Scientist: The target is a HicB family protein: MKYKGYEAVIQFDPEDRIFFGRVVGTQDVIAFDGQTVDELEASFHNVIEDYLADCQRMGKDPDKPCSGRFNLRISPELHRQAVIRAQVDGVSLNTWVETAISTHLHHK

The starting minibinder is: LREEFARIFREARELAERVGFSGVILYLSDDPSVPPELRRRLRELQEELAALRRAYGLSDERLAREMVAAAREIGAARVSVTLPDGFGMRAAR

This is the structural model for those sequences.
């Protein structure tokens, strides 16, 4: 389900008997629900519009879905090891990390 | 757990309505146009939510599900939450 460049995954909640949606690829949690497909889509549109409006009011840049850029916080030791391995492999740190992510995704 | 979220959300919604907002709007604790006593109470509610998360060991996904369900229980169409640990959530109905 997509709206204004945001993409959401949908799950059915059997305890509450409702569809639950969450936007993917954002650090902020953007969620919505609905009892029908039409309600679910309306809720999705509403939460995106509310999110954008609140970001503007607060002077915050809205999270963009999956721009290919993100902040990473890892231990200093892992950071050092990644830098060394990238140098050994003859690639940039960014390229090395992208390869590692791609490799992990193919195993899962 | 649902009942504890619902109690917190009812108060948060009432406080937001006193300053012209509709919904559970906890980020108002940082809005300088909101009276200081309301901002203080909103921060206390944020701390209560953070304590519930820790007590039940909730992941981001479980926390979001419980908050949306609590908002549905009280009939709130809008939720905006920021917790002291950096968790931020927005939901609508």
């Amino acid at each position: 389900m997509k709206y204004k460049g945001y993409e959401a995954v949908i799950q059915f909640d059997p305890e509450d008997r409702i569809f639950f949606g969450r936007v993917v690829g954002t650090q902020d949690v953007i969620a919505f629900d609905g009892q029908t497909v039409d309600e679910l889509e309306a809720s999705f549109h509403n939460v995106i519009e509310d999110y954008l409006a609140d970001c503007q009011r607060m002077g915050k840049d809205p999270d963009k879905p999956c721009s290919g850029r993100f902040n990473l916080r890892i231990s200093p030791e892992l950071h050092r090891q990644a830098v060394i391995r990238a140098q050994v492999d003859g690639v940039s740190l960014n390229t090395w990390v992208e390869t590692a992510i791609s490799t992990h995704l193919h195993h899962k | 757990l649902r009942e504890e979220f619902a109690r917190i959300f009812r108060e948060a919604r009432e406080l937001a309505e006193r300053v012209g907002f509709s919904g559970v709007i906890l980020y108002l604790s940082d809005d300088p146009s909101v009276p200081p006593e309301l901002r203080r109470r909103l921060r206390e509610l944020q701390e209560e939510l953070a304590a519930l998360r820790r007590a039940y060991g909730l992941s981001d996904e479980r926390l979001a599900r419980e908050m949306v369900a609590a908002a549905r229980e009280i009939g709130a169409a809008r939720v905006s939450v920021t917790l002291p640990d950096g968790f931020g959530m927005r939901a609508a109905r």

Colleague: All the structures and binding outcomes here are computed, not measured.

Scientist: What does the binder edit V68L do?

Colleague: Val68, in helix 4, rests against the target's Phe20 and Asp33. Leucine comes out ahead in the prediction and is carried forward. It also reaches target Ala31 and Phe32, so its extra length probably fills the space over these strands better.

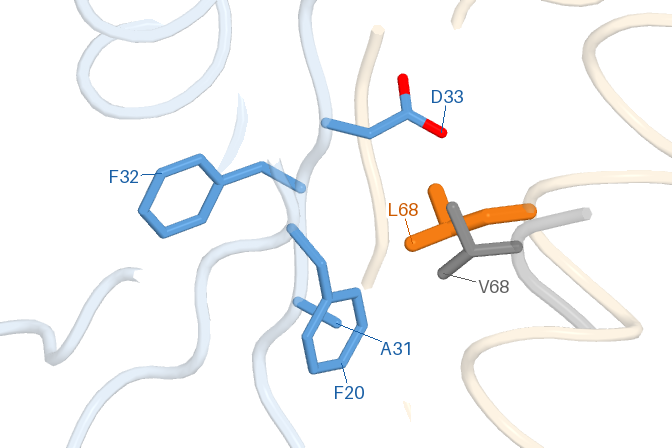
V68L beside target Phe20, Ala31, Phe32 and Asp33, with the old side chain gray, the new one orange and target residues blue. Here and below, any dashes link polar atoms that lie close in one sampled model; the text goes by what most predictions agree on, which may be fewer bonds.

Scientist: How about adding A64F with R90I?

Colleague: Ala64 in helix 4 touches target Phe20. Arg90 in strand 2 pairs its backbone with the target's Val29 and Ala31, lies against Tyr51 and forms a salt bridge with Asp54. This design ranks worse than the best design so far and is dropped. Both new side chains spread over more of the target, but the salt bridge disappears. That loss or crowding by the new ring could be responsible.

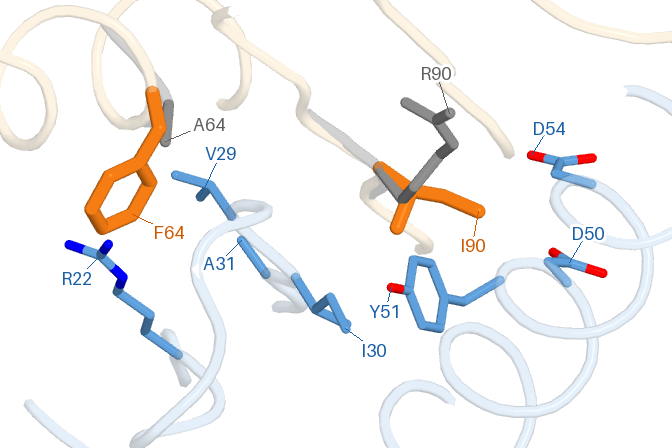
R90I and A64F near target Arg22, Val29, Tyr51 and Asp54.

Scientist: And L68P with S80M?

Colleague: Leu68 covers the target's Phe20, Ala31, Phe32 and Asp33, while Ser80 in strand 1 hydrogen-bonds to target Asp54. The pair falls far behind in the prediction. Proline loses both target phenylalanines, methionine meets target Val47, Asp50 and Tyr51, and the binder shifts position. Proline, lacking a backbone amide hydrogen, may distort helix 4, though either edit could contribute.

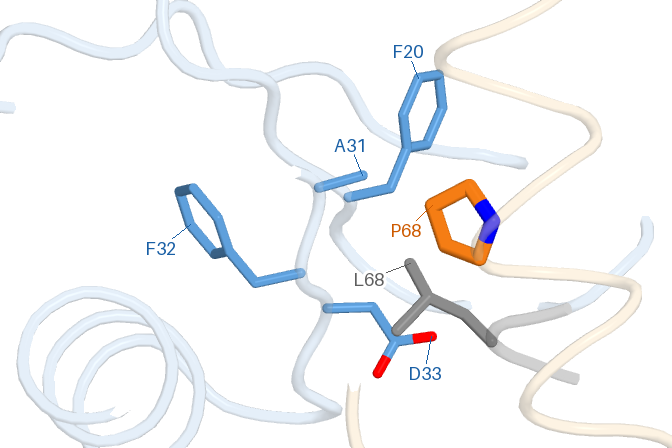
L68P with target Phe20, Ala31, Phe32 and Asp33.

Scientist: What happens with F87Y?

Colleague: Phe87, in strand 2, leans on target Val29. The ranking hardly moves, so phenylalanine stays. Tyrosine makes the same contact, and its hydroxyl apparently adds little.

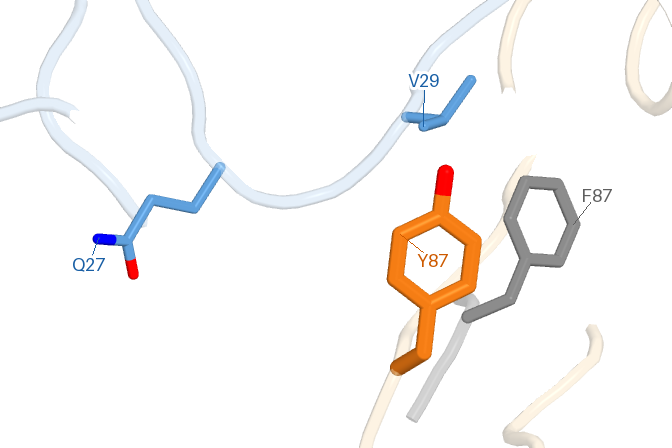
F87Y beside target Gln27 and Val29.

Scientist: What about L68N?

Colleague: Leu68 spans the target's strands from Phe20 across to Ala31, Phe32 and Asp33. With asparagine, the design is expected to be a much weaker binder. Only the Phe20 contact survives there, and binder Ala92 loses its backbone hydrogen bond to target Ala31. A polar amide is costly to bury and probably cannot stand in for leucine's hydrocarbon.

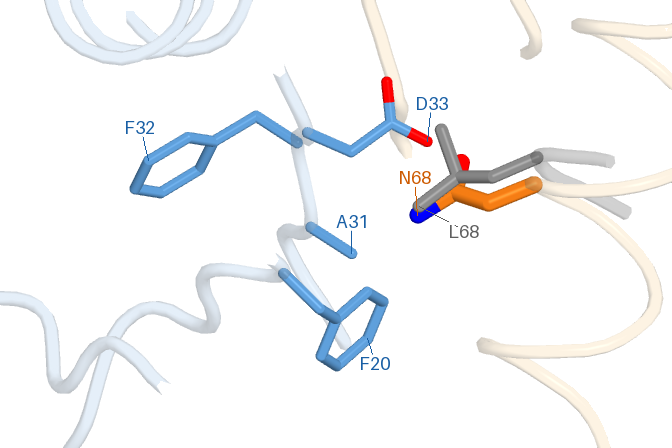
L68N among target Phe20, Ala31, Phe32 and Asp33.

Scientist: How does G88R fare?

Colleague: Gly88, in strand 2, makes a backbone hydrogen bond with target Val29. This design ranks about level and isn't kept. Arginine retains that bond and forms a salt bridge with target Asp28, but repulsion from the target's nearby Lys60 may cancel the benefit.

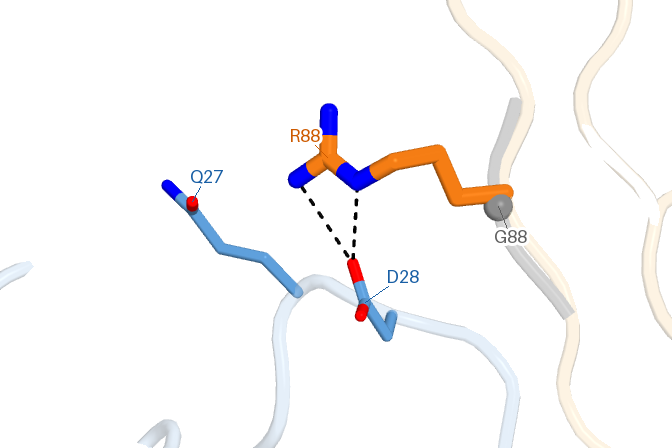
G88R beside target Gln27 and Asp28.

Scientist: Suppose E61L and L68F go in together.

Colleague: Glu61, in helix 4, hydrogen-bonds to target Gln11 and touches Phe20, part of the patch under Leu68. The combination ranks worse. Leu61 only grazes target Arg22, and Phe68 keeps leucine's partners except target Ala31. The missing hydrogen bond or the fit of a rigid ring might explain it, but the two effects can't be separated.

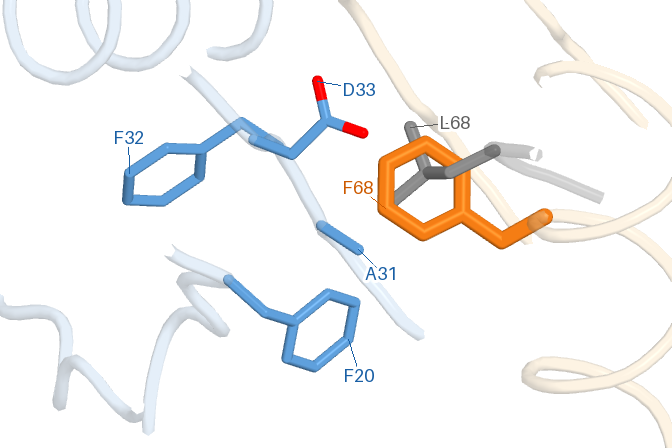
L68F against target Phe20, Ala31, Phe32 and Asp33.

Scientist: What about G88R with R90Y?

Colleague: Gly88 and Arg90 both bond to the target's strand through their backbones, and Arg90 also meets target Tyr51 and Asp54. This pair comes out ahead in the prediction, so both edits join Leu68 in the best design so far. Tyr90 gives up the salt bridge but settles among target Asp28, Tyr51, Asp54 and Met58, while Arg88 pairs with Asp28. Binder Asp31 also gains a salt bridge to target Arg57. Since G88R alone makes little difference, the aromatic ring probably supplies the gain, perhaps with the arginine's help.

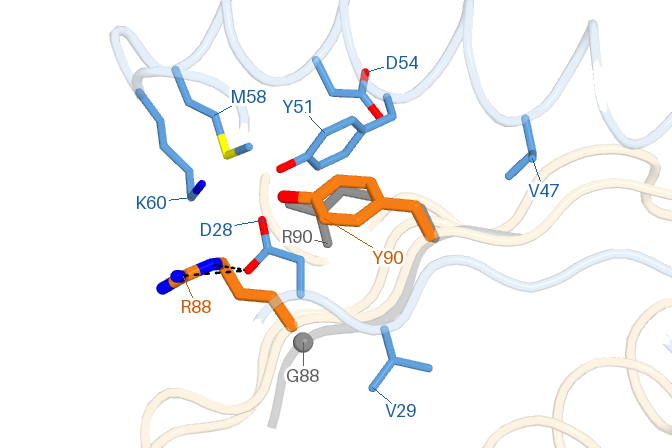
R90Y and G88R with target Asp28, Tyr51, Asp54, Met58 and Lys60.

Scientist: From there, what does A92P do?

Colleague: Ala92, in strand 2, makes backbone hydrogen bonds with target Ala31 and Asp33 and sits against Asn46 and Val47. Proline is predicted to destabilize the complex and is set aside. It adds contacts with target Phe32 and Ser43, but the backbone bonds vanish. Proline cannot donate such a bond, so it likely frays the strand pairing.

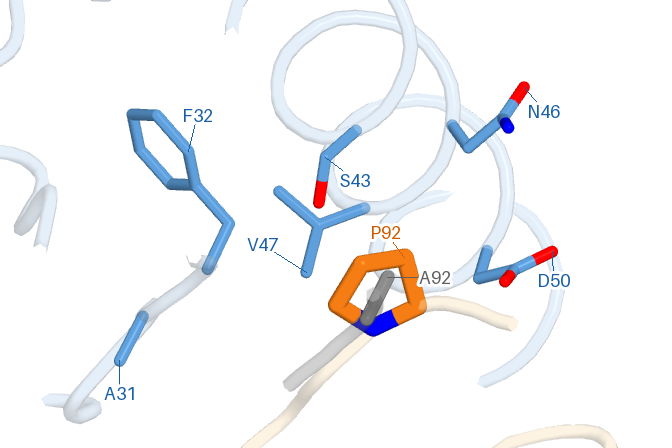
A92P near target Ala31, Phe32, Ser43, Asn46 and Val47.

Scientist: And A91G with A92I?

Colleague: Ala91 just brushes target Ala31 and Val47, while Ala92 lies between the target's strand and helix. This design comes out behind in the prediction. Gly91 makes the same light contacts, and Ile92 keeps the backbone bonds while also reaching target Ser43 and Asp50, so their contacts don't explain the result. Glycine may loosen the strand, or isoleucine may crowd the helix.

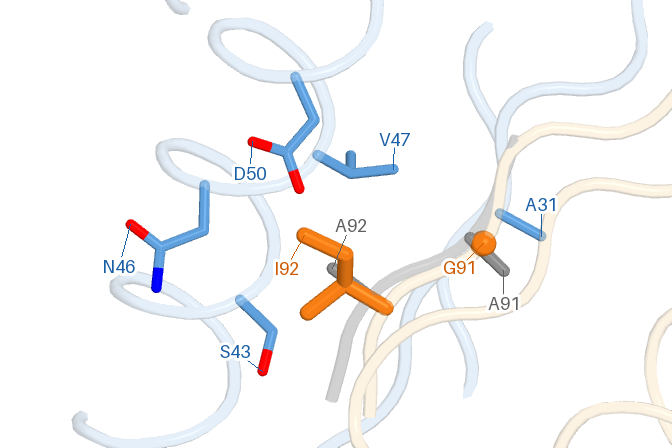
A92I and A91G beside target Ala31, Ser43, Asn46, Val47 and Asp50.

Scientist: How about R65M with R88K?

Colleague: Arg65, in helix 4, hydrogen-bonds to target Gln11, forms a salt bridge with Asp13 and lies on Phe20. Arg88 pairs with target Asp28, close to Lys60. The ranking is essentially unchanged, and neither edit is kept. Met65 still touches Asp13 and Phe20, and Lys88 holds only its backbone bond to target Val29. Methionine's packing and a new salt bridge from binder Arg93 to target Asp33 may offset the lost polar contacts.

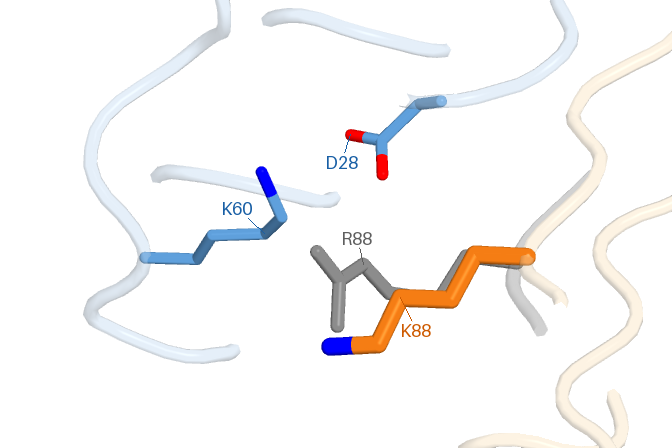
R88K with target Asp28 and Lys60.

Scientist: What does Y27S do?

Colleague: Tyr27, in helix 2, hydrogen-bonds to target Asp54 and also rests on Arg57 and Met58. Serine comes out even in the prediction, so tyrosine stays. Ser27 hardly reaches Asp54, which loses its bonds to binder Arg78 and Ser80 but gains one from Tyr90. The ring at position 27 seems dispensable.

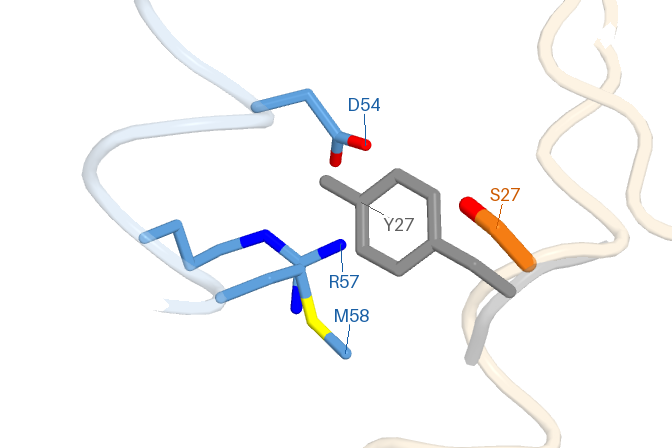
Y27S beside target Asp54, Arg57 and Met58.

Scientist: And M89Y?

Colleague: Met89, in strand 2, touches target Val29. The design ranks about the same and isn't carried forward. Tyrosine meets that same valine, suggesting that the larger side chain finds nothing more to hold.

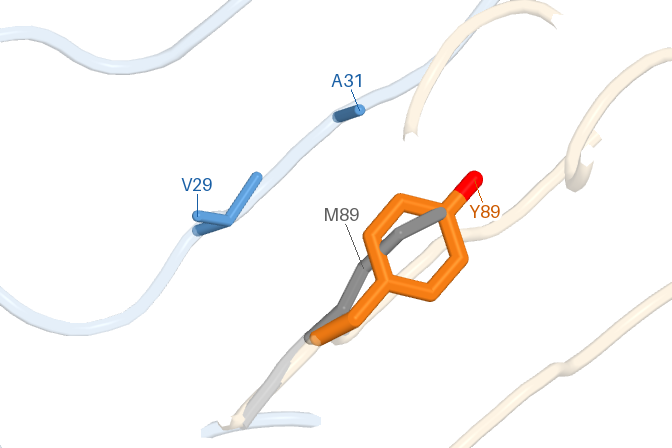
M89Y near target Val29 and Ala31.

Scientist: What if Y27V is combined with R65S?

Colleague: Tyr27 lies on the target's helix at Asp54, Arg57 and Met58, and Arg65 engages target Gln11, Asp13 and Phe20. This is expected to be a weaker binder. Both replacements make only glancing contact, and binder Ala64 comes off Phe20. Because a small residue is tolerated at 27, and methionine at 65, the likelier cause is losing a long side chain over Phe20, though R65S isn't tested alone.

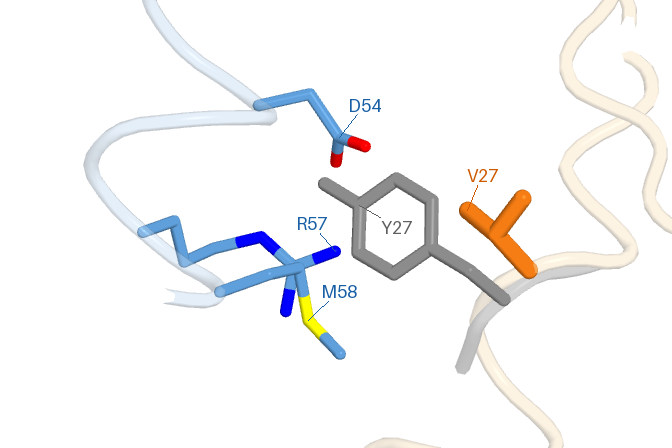
Y27V with target Asp54, Arg57 and Met58.

Scientist: How does Y90W compare?

Colleague: Tyr90 sits among target Asp28, Tyr51, Asp54 and Met58. Tryptophan ranks level with it, and tyrosine remains. The larger ring keeps those partners and hydrogen-bonds to Asp54, while binder Ser80 loses its own bond to that residue. Either aromatic appears to suit the site.

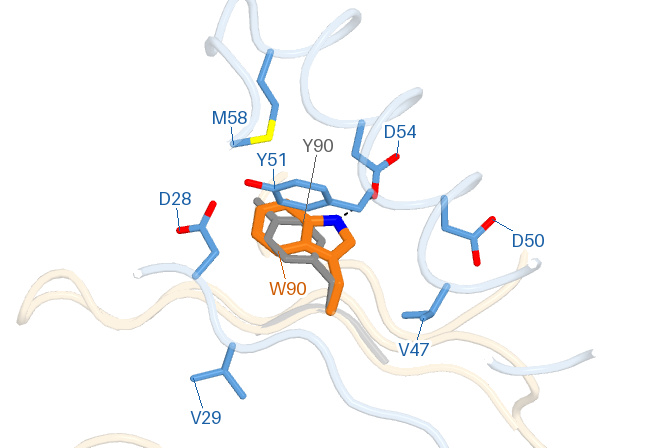
Y90W among target Asp28, Tyr51, Asp54 and Met58.

Scientist: What about P32G with L68K?

Colleague: Pro32 is in a binder loop with no lasting target contact, and Leu68 lies over target Phe20, Ala31, Phe32 and Asp33. These edits are predicted to destabilize the complex greatly. Lys68 forms a salt bridge with Asp33 but loses Ala31, and binder Tyr27 lets go of target Asp54 and Arg57. Burying a charge beside the phenylalanines is probably costly, although glycine may also slacken the loop.

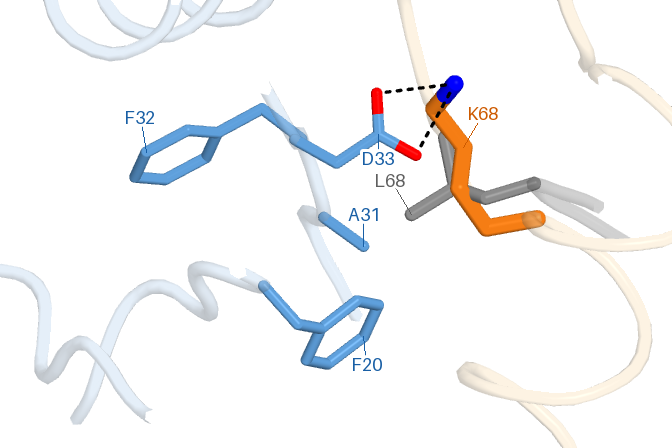
L68K beside target Phe20, Ala31, Phe32 and Asp33.

Scientist: And L68I with R78L?

Colleague: Leu68 occupies that same patch, while Arg78 in strand 1 touches target Asp50 and forms a salt bridge with Asp54. The design ranks worse. Ile68 misses target Ala31, and Leu78 keeps Asp50 but cannot make the salt bridge. Either isoleucine's earlier branching or the lost charge could be the cause.

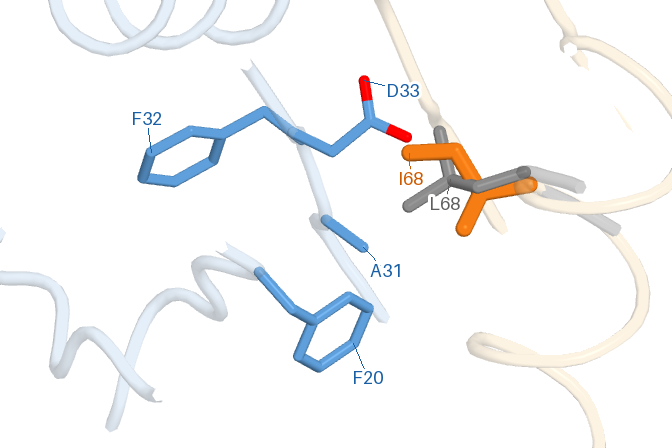
L68I with target Phe20, Ala31, Phe32 and Asp33.

Scientist: What happens with Y27S and F87Q?

Colleague: Tyr27 contacts target Asp54, Arg57 and Met58, and Phe87 leans on target Val29. Together the edits come out ahead in the prediction, and both are kept. Neither new side chain does more than skim the target. Elsewhere, binder Asp60 gains a salt bridge with target Arg22, binder Arg78 moves its bridge from target Asp54 to Asp50, and binder Tyr90 hydrogen-bonds to Asp54. Y27S alone is neutral, so F87Q or the combination seems responsible, possibly by letting neighboring polar groups settle differently.

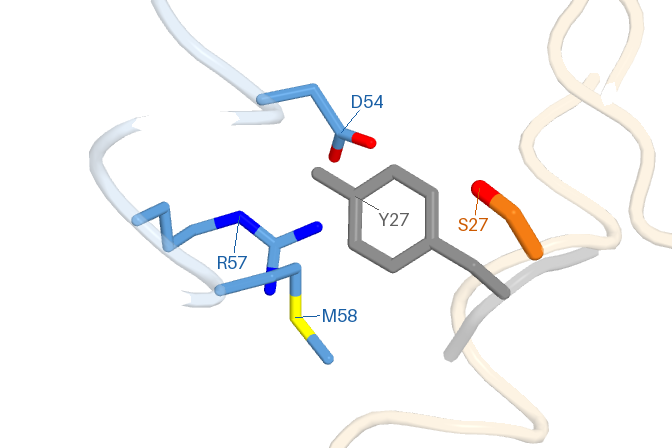
Y27S near target Asp54, Arg57 and Met58.

Scientist: Which design is best overall?

Colleague: That one, which carries Y27S, V68L, F87Q, G88R and R90Y and ranks far better than the start. Its sequence is: LREEFARIFREARELAERVGFSGVILSLSDDPSVPPELRRRLRELQEELAALRRAYGLSDERLAREMLAAAREIGAARVSVTLPDGQRMYAAR

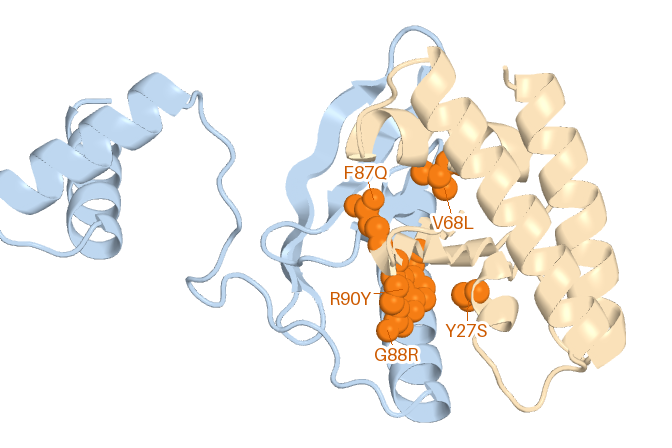
The whole final complex, with the target pale blue, the binder pale orange and side chains that differ from the start as orange spheres.

Scientist: So what does this target want from a binder?

Colleague: The predictions favor a binder strand whose backbone at 88, 90 and 92 pairs with target Val29, Ala31 and Asp33. They favor tyrosine or tryptophan at 90, against target Tyr51 and Asp54, and alanines at 91 and 92. On helix 4, they prefer leucine at 68, covering target Phe20, Ala31 and Phe32, and apparently a long side chain at 65. Salt bridges surround this core, including those from binder Asp60, Arg72 and Arg78, while binder positions 27 and 87 can be polar and need no ring.

The predictions argue against asparagine at 68 and proline at 92. Designs with proline, lysine, phenylalanine or isoleucine at 68 also fall behind, though each carries another edit. Touching more of the target is not enough by itself: the modelled interface seems to reward a close fit and intact strand pairing.